Reading the interface of a minibinder against a fumarylacetoacetase-like protein

The target, a fumarylacetoacetase-like C-terminal domain-containing protein from Bilateria (possibly a single domain of it): MWASSDPRIRGPGPDAQCAVPQHRKGPQSQAVHRSSPTLQQVDWEVELAVVIGKKGKHIKATDAMAHVAGFTVAHDVSARDWQMKRNGKQWLLGKTFDTFCPLGPALVTKDSVADPHNLKICCRVNGEVVQSSNTNQMVFKTEELIAWVSQFVTLYPGDVILTGTPPGVGVFRKPPVFLKKGDEVQCEIEELGIIINKVV

The starting minibinder, 74 residues long: MRDVIPLGADGVNPLPGRIIEVKGLWPDEDFDPADLERRLPTMAIDPRRRLDPSDPRAARQERVWAAFRRLFLD

Predicted starting complex, target first:
């Protein structure tokens, strides 16, 4: 059983190693997350982000990749108190703040990624691995997700679909763990790169 | 040939669209498609707005938008 040395990160360690070795050096970019009285339960989530390149609605799964521009890494910073305690108002409210969904380090075009559903994906908080998986573990792939979402909304070029996060988010740990001022979060996906953000 | 557009990862969405989050798609998450369907029509998606020209990130946003349009929109 793998155990973290950070007391805020308890429980079994990840089943797999992070895909990107230490020879991938330095951050590609940095942004600053701000804690505030209205955002008290801030959690980490690394996600594969799908960027839309072609307008569509009612898209069939077999045609979905024609609508994809490419992929990037998202740090889907989640305000759990807005999602779970106050979520009678709007689902996306916790995502509308300026620093809540870093995307990067680059948009990698779909033809530059051989298989977006076989990429190692991990998140580290203060150097400790807190999420480690592979996009092949997603229940629904990009094509199915696009087909599903496009039944309800028209997708436009530049729209970003966040595809969910692997196991290891703080809210479901025992006891729950949340980000604090001074924490550094690294989100990394094989072939797409790494983003590094600091909580302030 | 490497086809990438640098994005910056600074918390401000540099792309010309909105962010659509779908939860419950990994095996340890409780996926409830009926709950998702109920929530999607009421989700408010604030379209991405151009940064004020005085923002130091504005020039990157414009380069990203221009590169994106050139590659995908004609």
């Amino acid at each position: 059983m793998w155990a973290s040395s950070d007391p805020r990160i308890r429980g079994p360690g990840p089943d797999a190693q992070c895909a990107v070795p230490q020879h991938r050096k330095g951050p590609q970019s940095q942004a600053v997350h701000r804690s505030s009285p209205t955002l008290q339960q801030v959690d980490w989530e690394v996600e594969l982000a799908v960027v839309i390149g072609k307008k569509g609605k009612h898209i069939k799964a077999t045609d979905a990749m024609a609508h994809v521009a490419g992929f990037t890494v998202a740090h889907d910073v989640s305000a759990r108190d807005w999602q779970m305690k106050r979520n009678g108002k709007q689902w996306l409210l916790g995502k509308t703040f300026d620093t809540f969904c870093p995307l990067g380090p680059a948009l990698v075009t779909k033809d530059s990624v051989a298989d977006p559903h076989n990429l190692k994906i991990c998140c580290r908080v203060n150097g400790e691995v807190v999420q480690s998986s592979n996009t092949n573990q997603m229940v629904f792939k990009t094509e199915e997700l696009i087909a599903w979402v496009s039944q309800f909304v028209t997708l436009y070029p530049g729209d970003v679909i966040l595809t969910g996060t692997p196991p290891g988010v703080g809210v479901f740990r025992k006891p729950p763990v949340f980000l604090k001022k001074g924490d550094e979060v690294q989100c990394e996906i094989e072939e797409l790169g790494i983003i590094i953000n600091k909580v302030v | 040939m490497r086809d990438v557009i640098p994005l910056g990862a600074d918390g401000v969405n540099p792309l010309p669209g909105r962010i659509i989050e779908v939860k419950g798609l990994w095996p340890d998450e409780d996926f409830d498609p009926a709950d998702l369907e109920r929530r999607l029509p009421t989700m408010a998606i604030d379209p991405r707005r151009r940064l004020d020209p005085s923002d130091p990130r504005a020039a990157r946003q414009e380069r990203v938008w221009a590169a994106f349009r050139r590659l995908f929109l004609d």

The binder's first strand pairs with target Leu107 and Thr109, and its second with target Val160 and Leu162. The loop that follows lies against target Val139 and Thr163 to Pro166, while the binder's second helix covers a nonpolar patch around target Val51, Ala69 and Pro157.

All structures and binding effects here, however believable, are computed rather than measured. Each round mutates the best design so far, called the parent.

Q: Binder loop residue Lys23 forms salt bridges with target Glu45, Glu47 and Asp76, touches Trp91 and sits near the like-charged Lys95. Would K23G outcompete the parent?

A: Plausibly not; they are predicted to be evenly matched, so the parent stays. Glycine makes no lasting contact. The salt bridges may only just repay the cost of shedding water and approaching another positive charge.

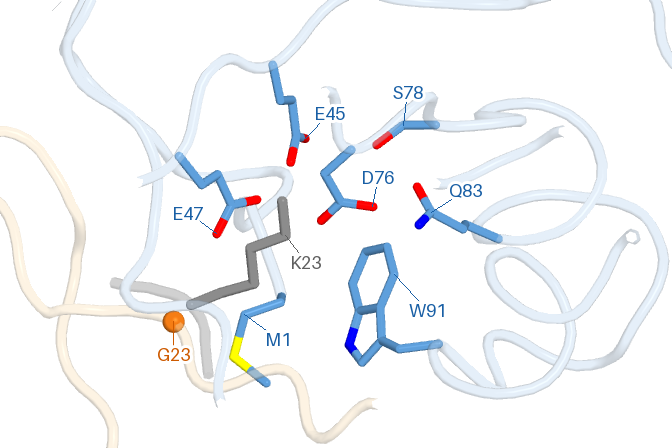
K23G, with the old side chain gray, the new residue orange, and target residues including Glu45, Glu47, Asp76 and Trp91 blue. The close-ups each come from a single predicted structure, whose polar contacts are dashed; only those that persist from model to model count as bonds in the text.

Q: Binder Ile5, in the first strand, pairs with target Leu107. Binder loop residue Arg18 forms a salt bridge with target Asp159 and hydrogen bonds with Thr154 and Val160. How does I5Y+R18T change predicted affinity?

A: It probably lowers it, and the pair is dropped. The variant cannot be placed reliably on the target. Tyrosine may crowd the strand, or threonine may fall short of arginine's partners, but neither mutation is tested alone.

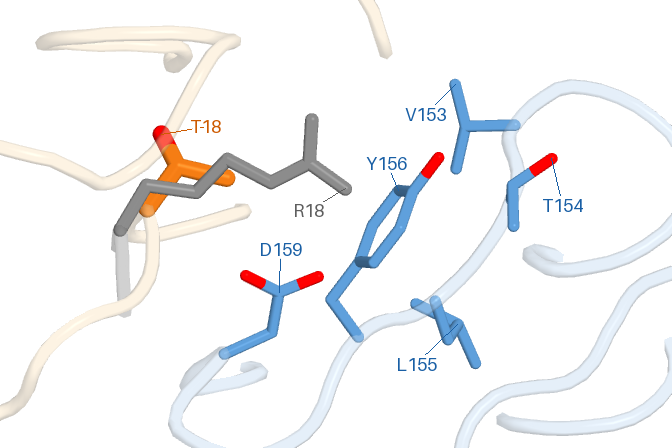
R18T near target Thr154, Tyr156 and Asp159.

Q: In the binder's loops, Ala9 grazes target Ser29 to Ala31 and Asn197, while Trp26 nestles among target residues including Ile121, Met138 and Pro166 and hydrogen bonds to Gly164. Is A9E+W26Y positive, negative or null for predicted affinity?

A: Null, most likely, and neither is kept. The binder shifts, and its Glu9 meets target His23. Binder Tyr26 retains target Met138 and Pro166 but loses Ile121, Asn134, Thr135 and the hydrogen bond. A smaller ring may suffice, or the mutations may offset each other.

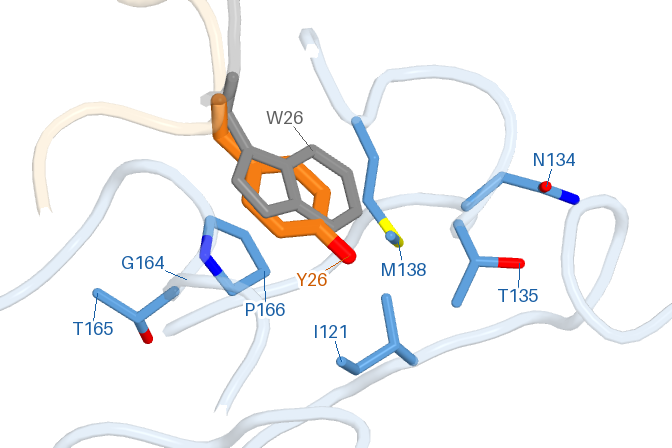
W26Y among target Ile121, Met138, Gly164 and Pro166.

Q: Binder Ile5 lies on target Leu107, and binder Phe68, in the second helix, covers target Val51, Ala69, Leu107, Pro157 and Gly158. Would I5L+F68E outcompete the parent?

A: No, it is predicted to lose, and no dependable bound structure emerges. A charge on this nonpolar patch is the likelier culprit, though the leucine could contribute. The parent stays.

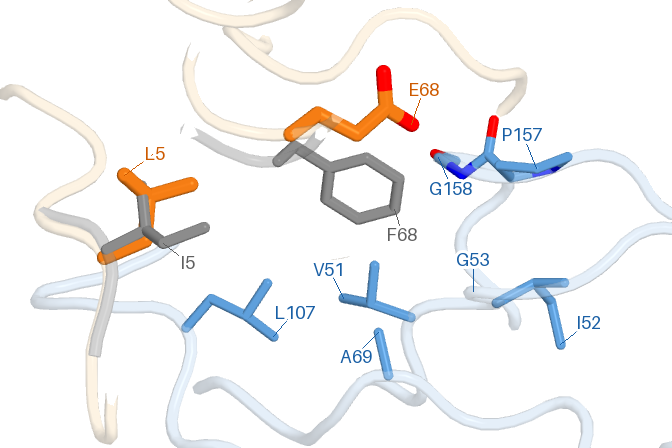
I5L+F68E beside target Val51, Ala69, Leu107 and Pro157.

Q: Binder Glu21, in the second strand, forms a salt bridge with target Lys95 and touches Leu162, close to the acidic Glu45, Glu47 and Asp76. How does E21D change modelled affinity?

A: It probably leaves it unchanged, so glutamate stays. Aspartate keeps the bridge and still neighbours target Glu47 and Asp76, presumably preserving the mix of attraction and repulsion.

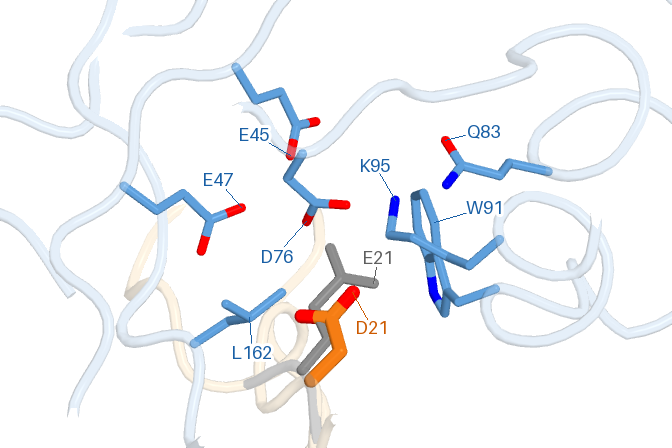
E21D with target Glu47, Asp76, Lys95 and Leu162.

Q: Binder loop residue Pro16 rests on target Gly158. Does P16N rate as positive, negative or null for predicted affinity?

A: Null, most likely, and it is set aside. Asparagine finds no stable partner, and binder Gly17 loses its backbone bond to target Gly158. Binder Leu15 now touches that glycine, perhaps compensating.

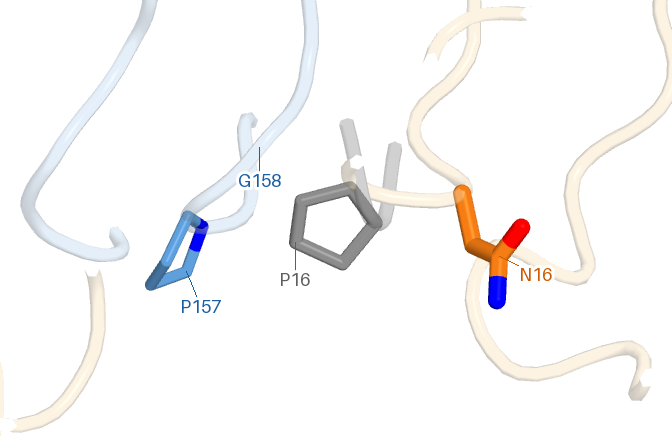
P16N next to target Pro157 and Gly158.

Q: Binder Phe72, in the second helix, leans on target Ala69. Would F72L outcompete the parent?

A: Plausibly not; the prediction is a tie, and phenylalanine stays. Leucine meets target Gly53 and Pro157 instead, suggesting that either nonpolar side chain can find a place here.

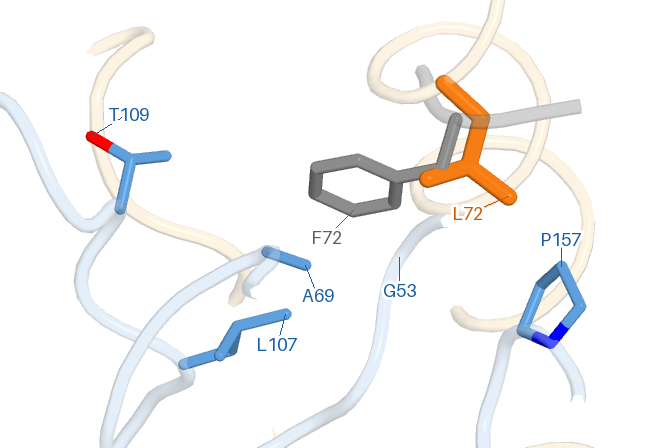
F72L near target Gly53, Ala69 and Pro157.

Q: Binder Glu21 still bridges to target Lys95 amid the target's acidic cluster. How does E21Y change predicted affinity?

A: Probably very little, and it is not kept. Tyrosine lies against target Asp76, Trp91, Leu92, Lys95 and Leu162, while binder Lys23 loses its salt bridges. As with K23G, charge pairing here looks dispensable.

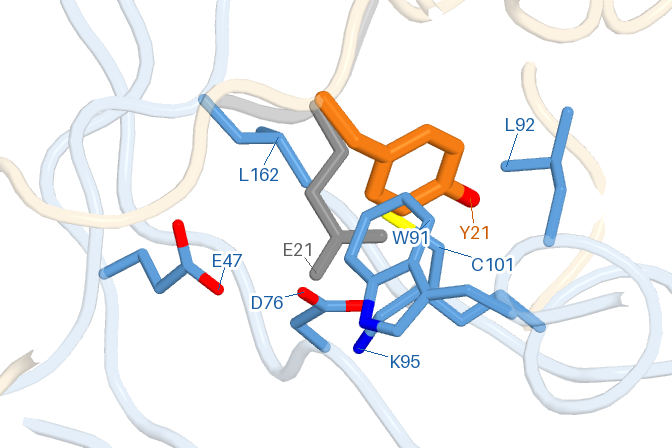
E21Y among target Asp76, Trp91, Leu92 and Lys95.

Q: Binder loop residue Leu25 shares a backbone hydrogen bond with target Val139 and touches Phe140, Leu145 and Thr163. Is L25T positive, negative or null for computed affinity?

A: Positive, most likely, and this variant becomes the parent. Threonine gives up target Phe140, keeps the other contacts and adds a hydrogen bond to the Thr163 backbone. Binder Pro27 and Phe31 settle onto target Val139. Either the new bond or the smaller side chain could be helping the loop fit.

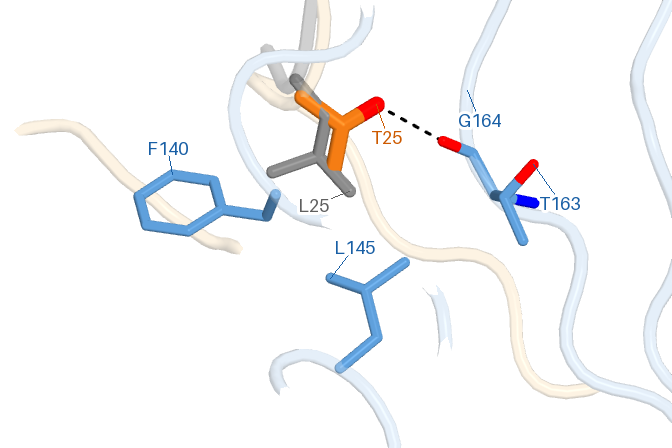
L25T beside target Phe140, Leu145 and Thr163.

Q: In this parent, binder Ile19 of the second strand touches target Val160 and Leu162. Would I19V outcompete it?

A: Plausibly not; they are modelled as about equal, so isoleucine stays. Valine holds only target Leu162, which may be enough.

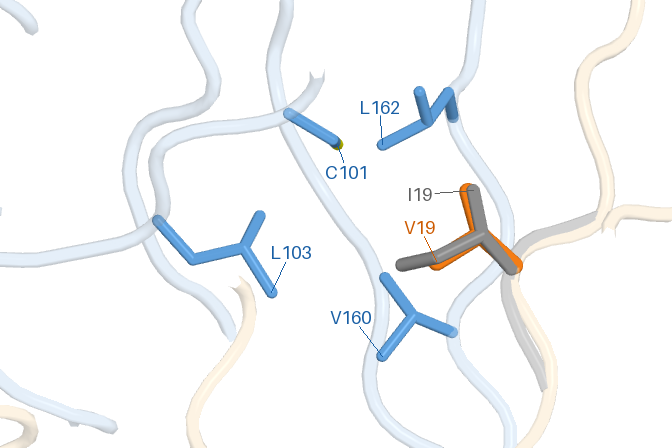
I19V with target Cys101, Val160 and Leu162.

Q: Binder Leu71, in the second helix, only brushes target Thr109. How does L71R change predicted affinity?

A: It probably raises it, and L71R is carried forward. Arginine also only brushes target Thr109, so the contacts do not explain the gain.

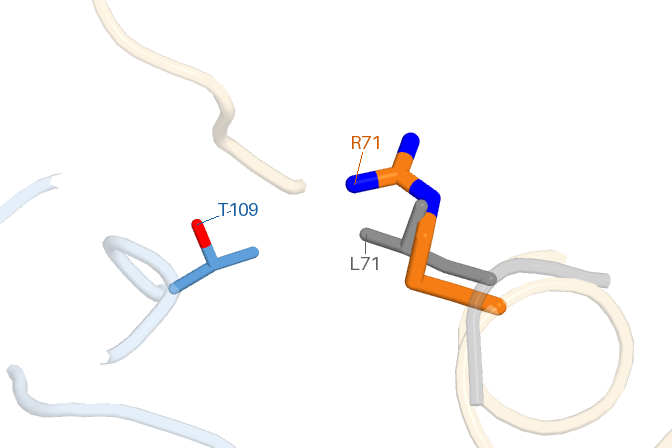
L71R near target Thr109.

Q: Binder Pro16 now has no persistent contact with the target. Is P16G positive, negative or null for expected affinity?

A: Null, most likely, and the parent stands. Glycine makes no contact either. Binder Asn13 and Leu15 engage target Gly158, but binder Arg2 and Ile19 each give up a contact, possibly an even trade.

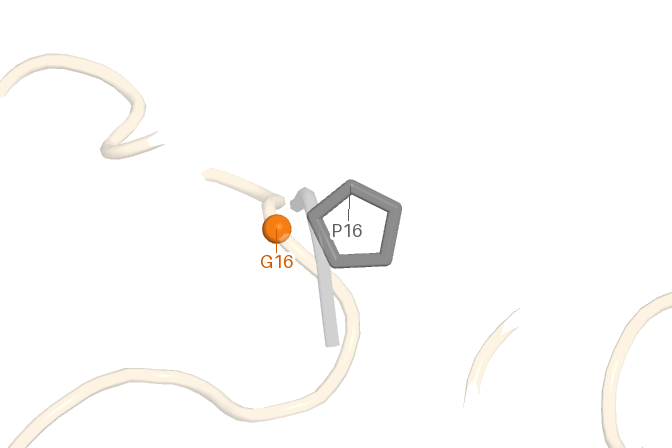
P16G, with no target residue close enough to draw.

Q: Binder Pro16 lacks a steady partner, and Arg48, in another binder loop, skims target Asp98 and Cys101. Would P16G+R48P outcompete the parent?

A: Yes, it is predicted to, and both mutations are kept. Neither new residue holds the target directly. The target Gly158 contacts seen with P16G return, and binder Gly11 gains a backbone hydrogen bond to target Cys101. Since P16G alone is neutral, the gain seems to need proline, which may shape the backbone by itself or together with the glycine.

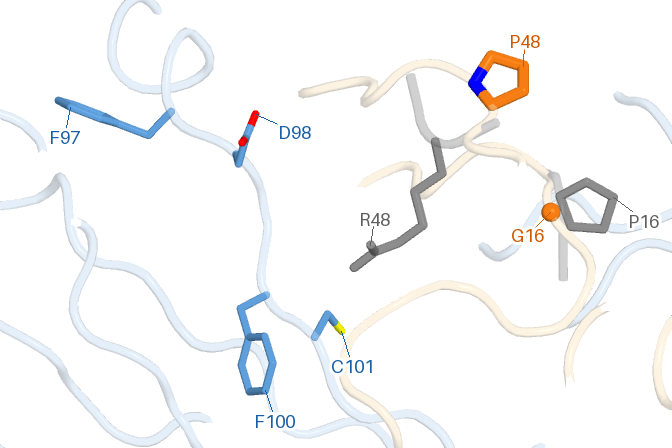
P16G+R48P, with target Phe97, Asp98, Phe100 and Cys101.

Q: Binder Val22, in the second strand, touches target Trp148 and makes backbone hydrogen bonds with Leu162 and Gly164. How does V22E change modelled affinity?

A: It probably lowers it, so valine stays. Glutamate keeps the bond to target Leu162 and meets Leu145, but loses Trp148 and the Gly164 bond. A charge is likely costly in such nonpolar surroundings.

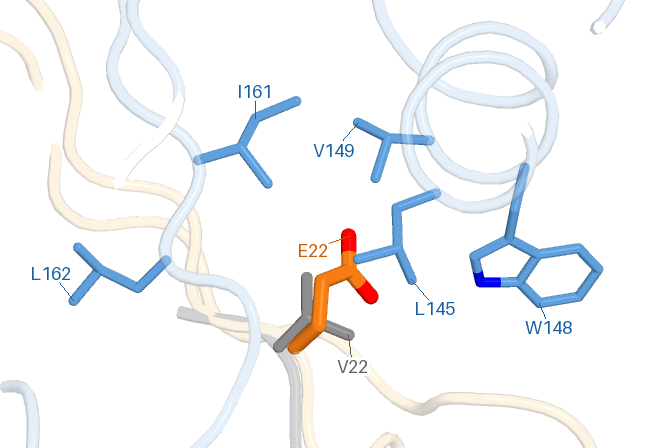
V22E among target Leu145, Trp148 and Leu162.

Q: Binder Thr25 hydrogen bonds to the backbones of target Val139 and Thr163 and touches Leu145. Is T25A positive, negative or null for predicted affinity?

A: Null, most likely, and threonine remains. Alanine loses target Thr163, keeps Leu145 and makes backbone bonds with Val139 and Phe140. This suggests that threonine's advantage over leucine owes more to size than to its hydroxyl group.

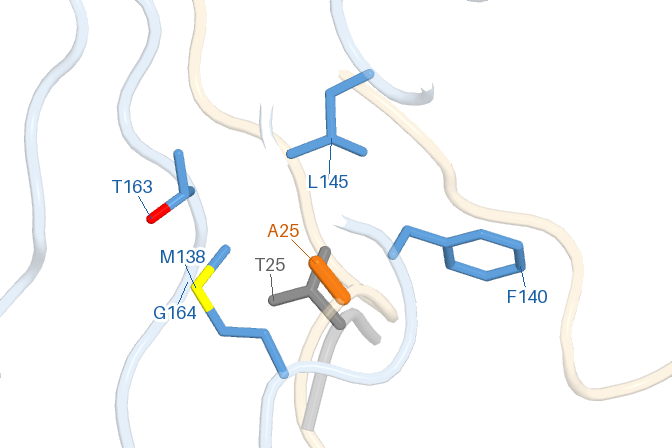
T25A beside target Phe140, Leu145 and Thr163.

Q: Binder Asp46, in the third strand, touches and hydrogen bonds to target Thr99. Would D46S outcompete the parent?

A: Plausibly not; they are predicted to be level, and aspartate stays. Serine hardly reaches target Thr99, so that bond may be worth little more than one to water.

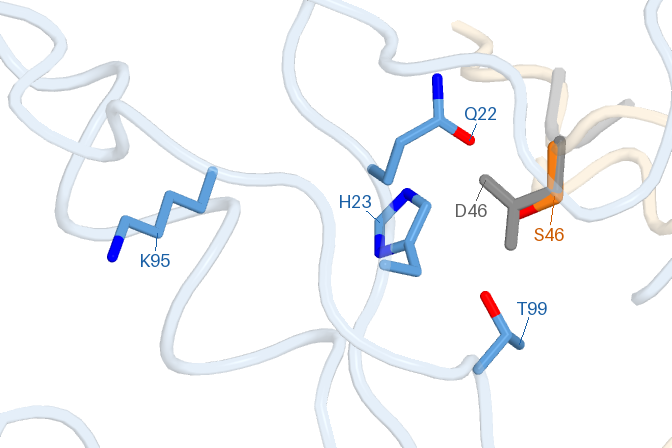
D46S near target His23, Lys95 and Thr99.

Q: Binder Ala44, also in the third strand, sits against target Lys95. How does A44V change predicted affinity?

A: It probably leaves it unchanged, and it is not adopted. Valine makes only glancing contact with target Leu92 and Lys95, so its extra bulk apparently finds nothing to fill.

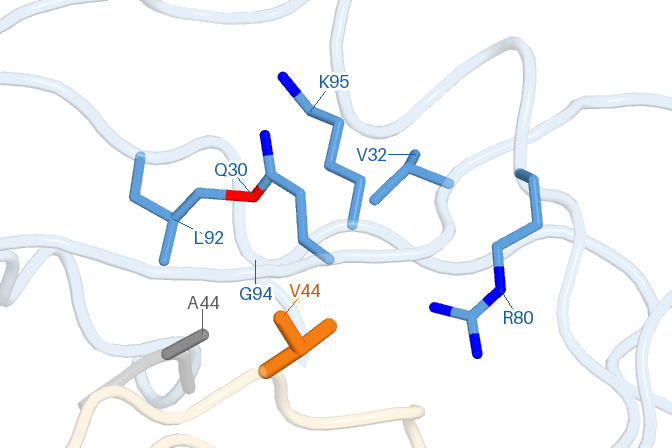
A44V near target Leu92, Gly94 and Lys95.

The best design overall carries P16G+L25T+R48P+L71R and is predicted to bind far better than the start: MRDVIPLGADGVNPLGGRIIEVKGTWPDEDFDPADLERRLPTMAIDPPRRLDPSDPRAARQERVWAAFRRRFLD

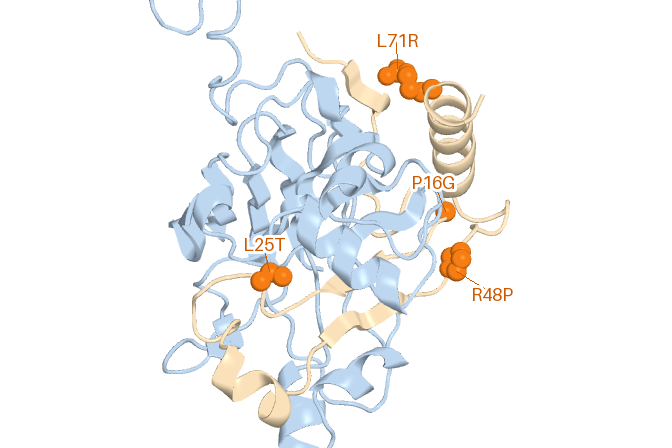
The whole final complex, with the target pale blue, the binder pale orange and side chains that differ from the start as orange spheres.

The predictions favor a binder that pairs backbones with this target: binder Asp3 and Ile5 with target Thr109 and Leu107, and binder Arg18, Ile20 and Val22 along target Val160 to Gly164. Nonpolar side chains at binder positions 5, 7, 20, 22 and 68 supply much of the packing. Binder Arg18 pairs with target Asp159, and an aromatic ring at binder position 26 lies by target Met138 and Pro166, although neither position is varied alone.

They also favor a small residue, threonine or alanine, at binder position 25, arginine at 71, and proline at 48 alongside glycine at 16. Binder positions 19, 21, 23, 44, 46 and 72 tolerate the substitutions tried. The clearest thing to avoid is an acidic side chain against the target's nonpolar surfaces, at binder position 22 and probably at 68. Combining tyrosine at 5 with threonine at 18 is also predicted to weaken binding.